The target is an SsgA family sporulation/cell division regulator from an unclassified Streptomyces.

Here is the target's sequence: MSPLLEFPLQARLVTPPATRRIPALLCYDRHDPLAVRAVFPAPPELEAPDTVWIFGRELLEVGLHAPAGIGDVHVRPCGPDRTAVELHAPEGMALIEFGTLELRRFLWRSYALVPQGQEHHNLGLDQDLTELLRRPLQG

And here is our starting minibinder: MKLKIRVRGKTVYTIPLEDLLYVRLYDNGTVIIYTKNGNVITTKADNIELEGPKEVVDKIKEIIKKR

Backbone model:
């Protein structure tokens, strides 16, 4: 079984008054079982790197049913078959809409790699906490 | 004992250590925090600190190193 799930899909970037279809790639790695990655390719004409956001898998799961998230990533239902992901950066907020069924399919495939609720079985939590506590250290 | 997350030069999140379930730091500066009450915090952090009495902070760091 491959350790990496890559799930391409189409999303909507909401830039009022317009909405624009954009490609996206959702990624899940069994060696990082609490997180998902959303990759948004840069338009070729801009010659810029792809945008990558890392956020909790549980955030995506809960956000299909109710507003979820604290900080820079928020997920919420935004219609009968649509789910909104808000991405907050210093330069502004991006509102991305996905099909709820496509997000559910991604999550189900990710659960085949690491079942929901069993994420701790694949984690090095003590090592990550140690590293986190070492890195204060620039402040 | 508290974990302090600094974003853009300000302390934005202060989380009691007893409330932490999981924490992950990523190479791009992203921090993901799961709390025991089910909240998921995602942020780009400048700095992360452990706050508390020095004796207690030092003991926790020793315990973590031994694991």
């Amino acid at each position: 079984m491959s350790p990496l799930l890559e799930f391409p899909l189409q999303a909507r970037l909401v830039t009022p008054p317009a909405t624009r279809r954009i490609p996206a790639l959702l990624c899940y790695d069994r060696h990082d079982p609490l997180a998902v990655r959303a990759v948004f390719p840069a338009p070729p004409e801009l010659e810029a790197p792809d945008t990558v956001w890392i956020f909790g898998r549980e955030l995506l799961e809960v956000g299909l049913h109710a507003p979820a998230g604290i900080g820079d990533v928020h997920v919420r239902p935004c219609g009968p078959d649509r789910t909104a992901v808000e991405l907050h950066a210093p330069e502004g907020m991006a509102l991305i809409e996905f099909g709820t069924l496509e997000l559910r399919r991604f999550l189900w495939r990710s659960y085949a790699l690491v079942p929901q609720g069993q994420e701790h079985h694949n984690l090095g939590l003590d090592q990550d906490l140690t590293e986190l506590l070492r890195r204060p250290l620039q402040g | 004992m508290k974990l302090k997350i600094r974003v853009r030069g300000k302390t934005v999140y202060t989380i009691p250590l007893e409330d932490l379930l999981y924490v992950r730091l990523y190479d791009n500066g992203t921090v993901i925090i799961y709390t025991k009450n089910g909240n998921v915090i995602t942020t780009k952090a400048d700095n992360i600190e452990l706050e508390g009495p020095k004796e207690v902070v030092d003991k926790i760091k020793e315990i973590i190193k031994k694991r």

Every structure and every effect on binding that follows is computed, not measured.

In the first trial, the binder changes Ile32 to Lys and Ile48 to Phe, and it is predicted to stick to the target far worse than the parent sequence, meaning our best design so far. In the parent, Ile32 on strand 4 rests against the target's Ile54, Phe55 and Gly56, while Ile48 on strand 6 makes no lasting contact. The variant cannot be placed reliably on the target, so we have no new contacts to read. A charged lysine may suit that hydrophobic patch poorly, or the larger phenylalanine may disturb the binder's own fold. We keep neither change.

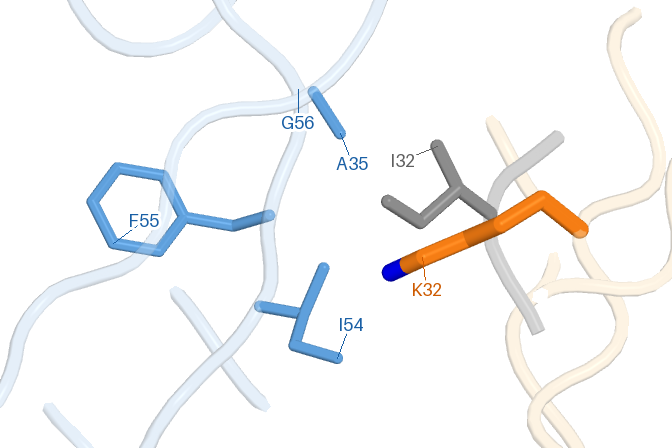
Binder Ile32 to Lys, with the variant laid onto the earlier pose, shows the old side chain in gray, the new one in orange, and target Ala35, Ile54, Phe55 and Gly56 in blue. Each close-up shows one of several predicted models, with close polar atoms joined by dashes; the discussion ignores those that don't recur across predictions.

With Asn37 to Asp in the second trial, predicted binding holds about steady. Neither the amide nor the acid at this binder loop position stays in touch with the target, which may be why the added charge matters little. Elsewhere, the binder's Tyr22 loses contact with the target's His120, at no evident cost. The parent sequence stays as it is.

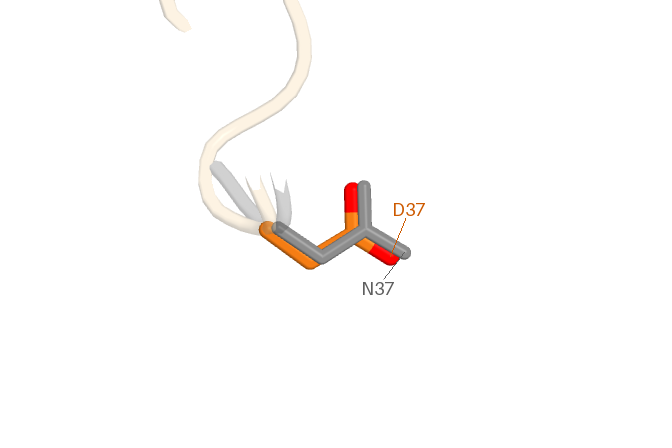
Binder Asn37 to Asp, with no target residue close enough to draw.

Carrying Leu21 to Lys and Ile48 to Leu in the binder, the third trial's modelled complex appears far more stable than that of the parent sequence. Yet neither position, on strands 3 and 6 respectively, has a steady partner on the target before or after. Elsewhere, the binder's Lys59 comes to lie against target Leu132, and its Tyr22 lets go of target His120. These contacts hardly explain so large a gain. The effect may be indirect, through the way the binder folds, and we cannot assign it to either change alone. Both go into the new parent sequence.

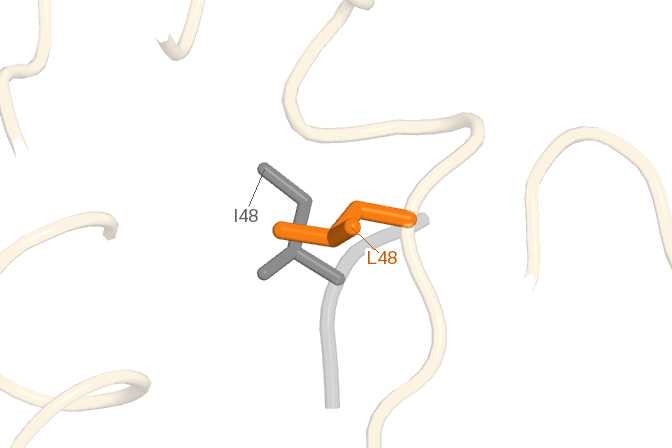
Binder Ile48 to Leu, with the old binder laid onto the new pose and no target residue near enough to draw.

In the fourth trial, the binder bearing Val7 to Ile is expected to stick better than the parent sequence. On strand 1, the valine only grazes the target's Asp72. Isoleucine, one carbon larger, brushes target Gly71 as well. Perhaps it fills the space beside this target loop a little more snugly, though the contact remains light. We carry Ile7 forward.

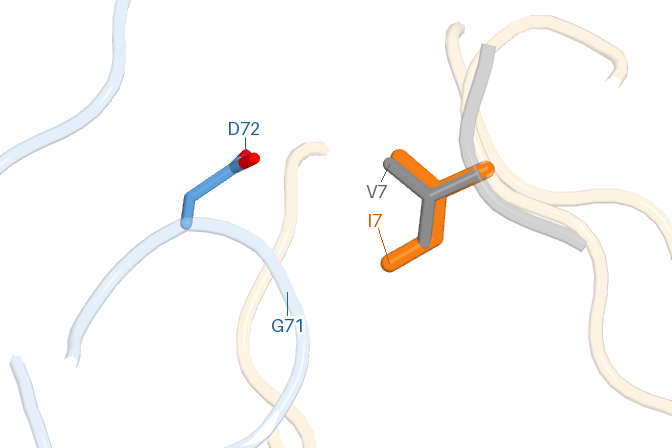
Binder Val7 to Ile, beside target Gly71 and Asp72.

With Thr43 to Pro in the fifth trial, computed binding weakens. The threonine, on binder strand 5, hydrogen bonds to the target's Asp72, whereas proline merely leans on it. Its neighbours adjust, with binder Ile41 gaining a backbone hydrogen bond to Asp72, but binder Tyr34 loses its hydrogen bond to the backbone of target Leu34. Proline has neither a hydroxyl nor a backbone NH to donate and generally fits strands poorly, so it probably costs more than the new contacts return. We keep the threonine.

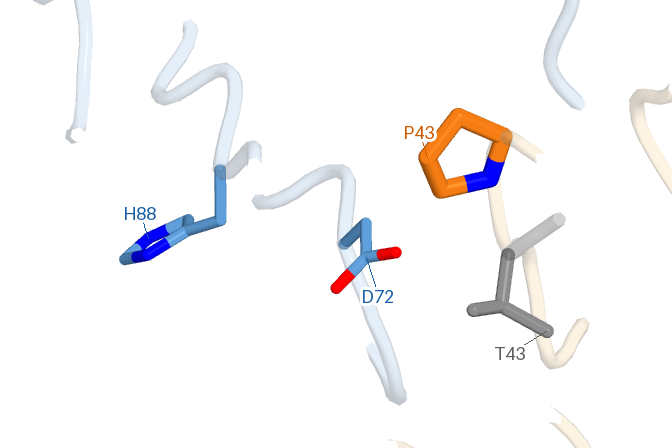
Binder Thr43 to Pro, with the old binder laid onto the new pose, near target Asp72 and His88.

The sixth trial changes the binder's Asp19 to Asn, and the predicted complex appears about as stable as before. This loop residue has no persistent contact with the target in either form, so its charge seems to matter little to the interface. We do not adopt the change.

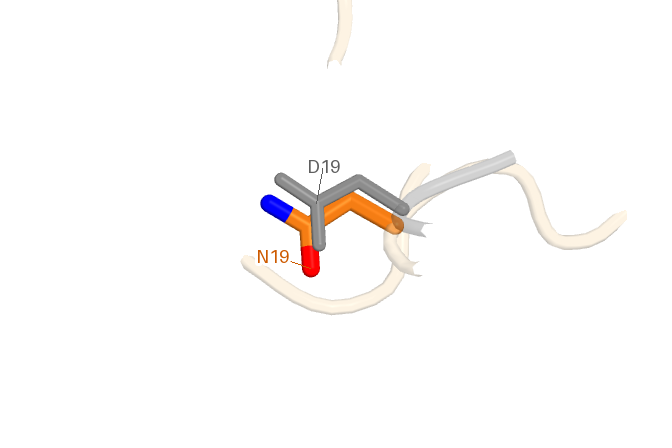
Binder Asp19 to Asn, with no target residue within drawing range.

The binder bearing Ile7 to Phe and Glu55 to Gln, our seventh trial, is predicted to hold the target far worse than the parent sequence. Phenylalanine gives up the light touch that isoleucine has on target Gly71 and Asp72. On the binder's helix, Glu55 lies against target Leu132, and glutamine does not. Some contacts form elsewhere, but the salt bridge from binder Arg8 to target Asp72 disappears. The ring may be too bulky beside that loop, or the helix may need its acid; this trial cannot tell us which. Both changes are dropped.

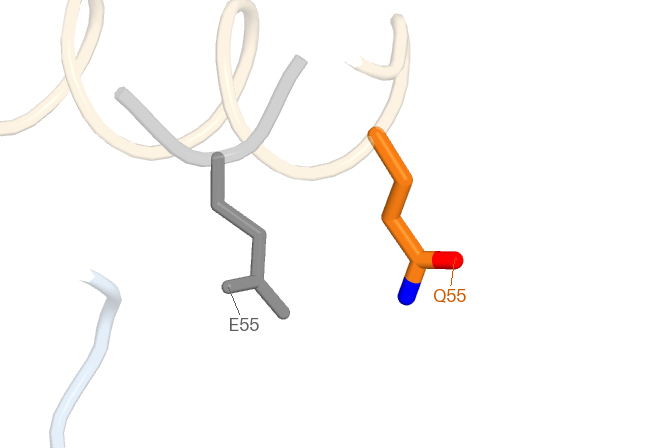
Binder Glu55 to Gln, with the old binder laid onto the new pose and no target residue close enough to show.

With Val40 to Thr and Thr42 to Phe in the eighth trial, predicted binding weakens sharply. In the parent, the binder's loop residue Val40 touches target Leu59 and shares a backbone hydrogen bond with target Ile70. Thr42, on strand 5, continues that backbone pairing with target Ile70 and Asp72 and sits against Val73. The new Phe42 keeps these contacts and also reaches target Ile54 and Phe55, but Thr40 loses the backbone bond and only skims its partners. Binder Tyr34 loses its hydrogen bond to target Leu34 too. So extra hydrophobic contact does not guarantee a better design, and we keep the parent.

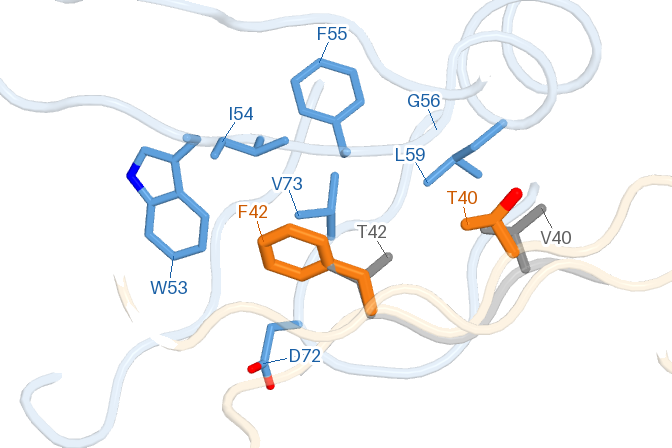
Binder Thr42 to Phe and Val40 to Thr, among target residues including Ile54, Phe55, Leu59, Asp72 and Val73.

The ninth trial pairs the binder's Val40 to Tyr with the same Thr42 to Phe, and the modelled complex appears far less stable than the parent's. Both positions now lose their backbone hydrogen bonds, leaving Tyr40 against target Ile70 and Phe42 against target Gly71. Binder Ile41 takes over the backbone bond to Ile70, as though the strand has slipped. Phe42 is common to this trial and the previous one, which makes it a suspect, but neither tests it alone. We keep neither change.

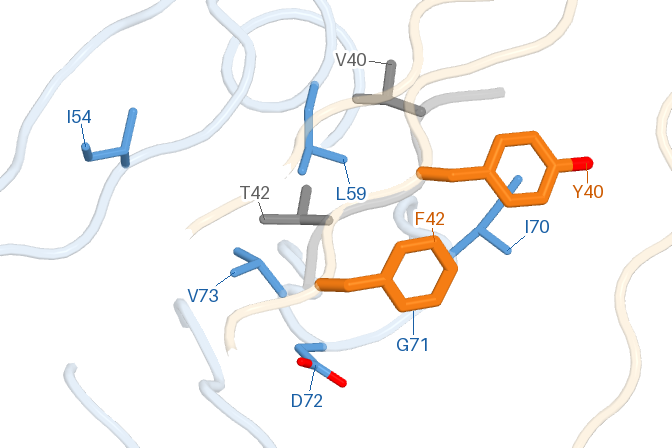
Binder Thr42 to Phe and Val40 to Tyr, with target Ile54, Leu59 and Ile70 through Val73.

In the tenth trial, the binder bearing Thr42 to Ser and Ile63 to Lys is expected to stick far worse than the parent sequence. Serine lacks threonine's methyl group. It finds a hydrogen bond to the backbone of target Ile54 but loses the contact with target Val73, and neither it nor binder Val40 pairs with target Ile70 any longer. On the helix, Ile63 rests on target Asp126 and Leu129; lysine forms salt bridges with target Asp126 and Asp128 but leaves the leucine. The new polar contacts apparently cannot replace the lost packing and pairing, though either site could be responsible. The parent stands.

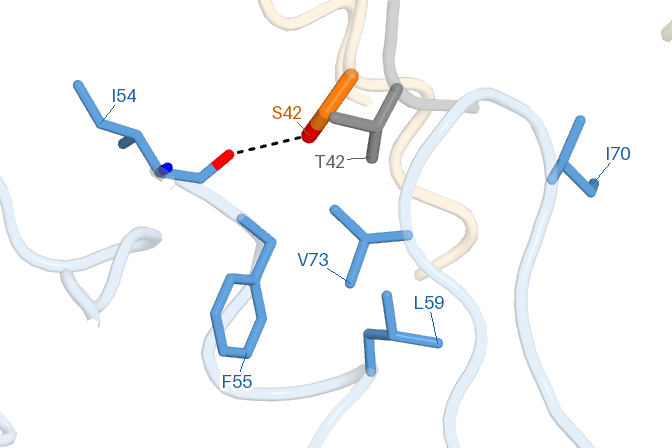
Binder Thr42 to Ser, with target Ile54, Phe55, Leu59, Ile70 and Val73.

With Val56 to Ile and Lys59 to Arg in the eleventh trial, computed binding weakens. Both are conservative changes on the binder's helix. Position 56 still touches target Leu132, and arginine keeps lysine's salt bridges to target Asp126 and Asp128 while also lying against Leu132. The only loss is between binder Met1 and target Leu137. The larger side chains might crowd this surface, but the contacts give no clear explanation. We retain Val56 and Lys59.

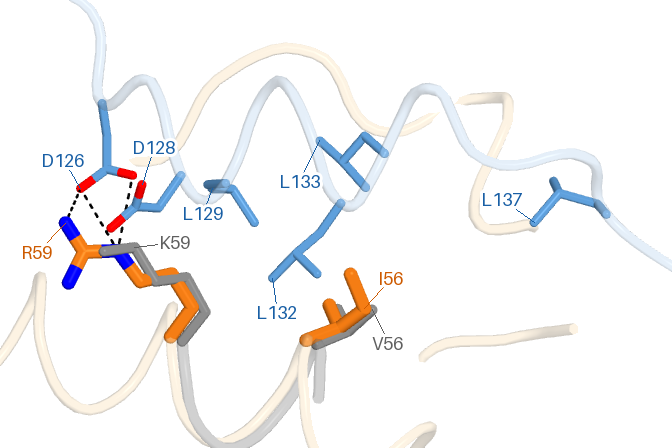
Binder Lys59 to Arg and Val56 to Ile, with target Asp126, Asp128, Leu129, Leu132, Leu133 and Leu137.

Carrying the binder changes Leu20 to Glu and Val56 to Pro, the twelfth trial's predicted complex appears far less stable than the parent's. Leu20, in a loop, meets target Leu133, and Val56 meets target Leu132. Both contacts vanish, and the binder shifts on the target. Glutamate is a poor partner for a leucine, and proline can disrupt a helix, so either could plausibly loosen this hydrophobic patch. Neither goes forward.

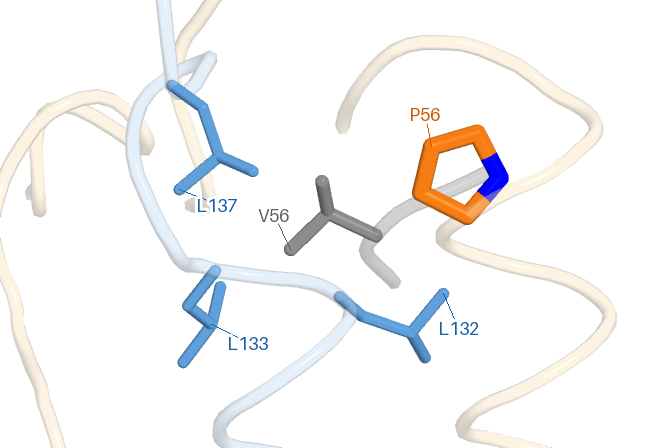
Binder Val56 to Pro, near target Leu132, Leu133 and Leu137.

The binder bearing Ile32 to Asp and Thr43 to Lys, in the thirteenth trial, is predicted to stick worse than the parent sequence. Aspartate scarcely reaches target Ile54 and Phe55, where isoleucine sits closely. Lys43 replaces threonine's hydrogen bond to target Asp72 with a salt bridge, but binder Arg8 loses its own bridge to that residue. We may simply be trading one charge pair for another while giving up hydrophobic contact. We set both changes aside.

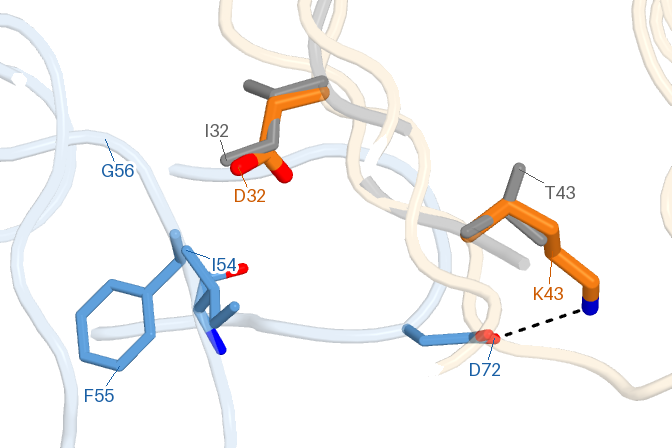
Binder Ile32 to Asp and Thr43 to Lys, with target Ile54, Phe55, Gly56 and Asp72.

With Asn37 to Asp and Val40 to Ser in the fourteenth trial, predicted binding improves. In this binder loop, Asp37 now brushes target Val62, while Ser40 gives up valine's contact with target Leu59 but keeps the backbone bond to target Ile70. Binder Asn39 gains a hydrogen bond to the backbone of target Gly69, although binder Tyr34 loses its bond to target Leu34. A small polar residue may let the loop settle better against the target. Asp37 alone makes little difference in the second trial, which points toward serine or the combination, though the parent there is different. Both changes join the parent sequence.

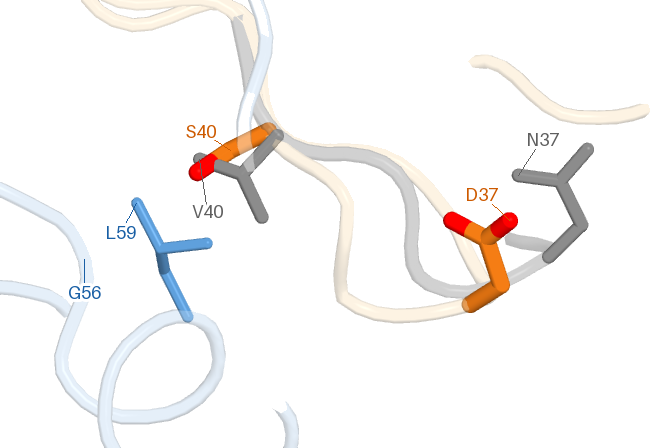
Binder Val40 to Ser and Asn37 to Asp, with target Gly56 and Leu59.

The fifteenth trial changes the binder's Asp27 to Glu, and the modelled complex appears about as stable as the parent's. Either acid at this loop position forms a salt bridge with target Arg37. The longer glutamate also approaches the like charge of target Asp32, seemingly without much penalty. We stay with aspartate.

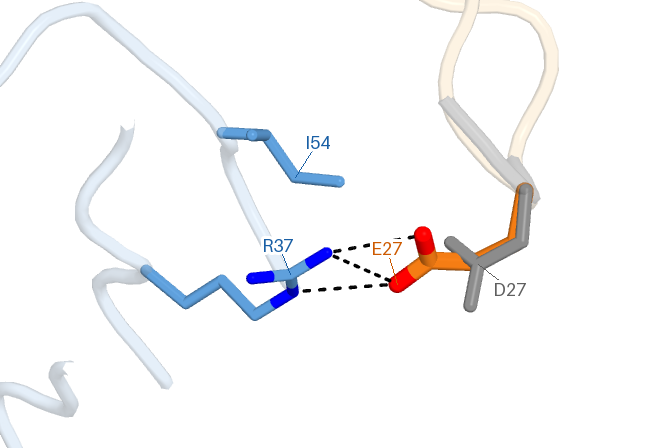
Binder Asp27 to Glu, with target Arg37 and Ile54.

In the sixteenth trial, the binder bearing Ile41 to Phe is expected to stick far worse than the parent sequence. Both side chains, on strand 5, lie against target Ile70. With the ring present, however, binder Asn39 loses its hold on target Gly69 and Ile70, and binder Tyr26 leaves target Ala35. New contacts, including a hydrogen bond from binder Thr42 to the backbone of target Ile54, do not appear to compensate. The likely reading is that phenylalanine's bulk displaces its neighbours. We keep Ile41.

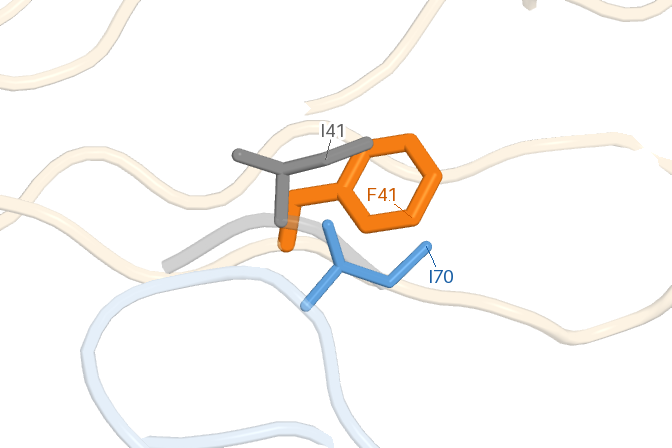
Binder Ile41 to Phe, beside target Ile70.

Our best design is therefore the one from the fourteenth trial. It carries Val7 to Ile, Leu21 to Lys, Asn37 to Asp, Val40 to Ser and Ile48 to Leu, and it is predicted to bind far better than the starting design, with a confidently modelled interface.

Here is its sequence: MKLKIRIRGKTVYTIPLEDLKYVRLYDNGTVIIYTKDGNSITTKADNLELEGPKEVVDKIKEIIKKR

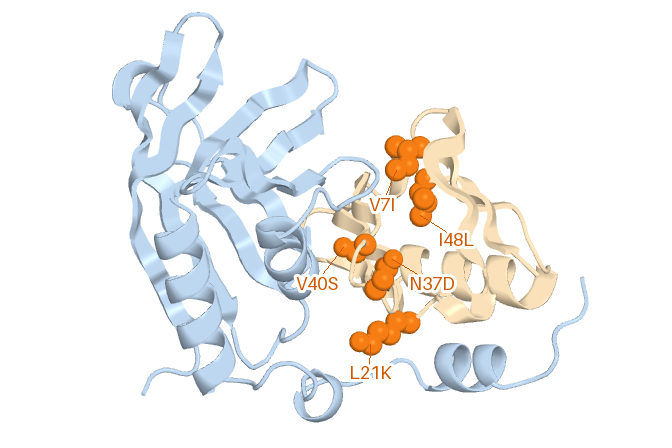
The whole final complex, with the target in pale blue, the binder in pale orange, and the side chains that differ from the start as orange spheres.

So what does this target want from a binder? The predictions favor backbone pairing from binder positions 40 and 42 to the target's Ile70 and Asp72, with modestly sized side chains along that stretch: Ser40, Ile41, Thr42 and Thr43. Around them, the binder's Asn39 hydrogen bonds to target Gly69, Arg8 forms a salt bridge with target Asp72, and isoleucine is preferred to valine at position 7.

They also favor hydrophobic cover on either side. The binder's Tyr26 and Ile32 meet the patch around target Ile54, and its Tyr22 and Tyr34 meet target Leu34. Its aliphatic Leu20, Val23, Val56, Ile60 and Ile63 receive the target helix bearing Leu129, Leu132 and Leu133. Complementary charges complete the fit, with binder Asp27 and Glu55 facing target Arg37 and Arg135, and binder Lys59 and Lys66 facing the acidic patch at target Asp126.

What the predictions most clearly disfavor in the binder is phenylalanine at 41 and proline at 43. With less certainty, because these changes come in pairs, they also argue against charge at 20, 32 or 63, rings at 7, 40 or 42, and proline at 56. On the whole, they favor preserving the backbone pairing and the hydrophobic contacts over trading them for extra bulk or another salt bridge.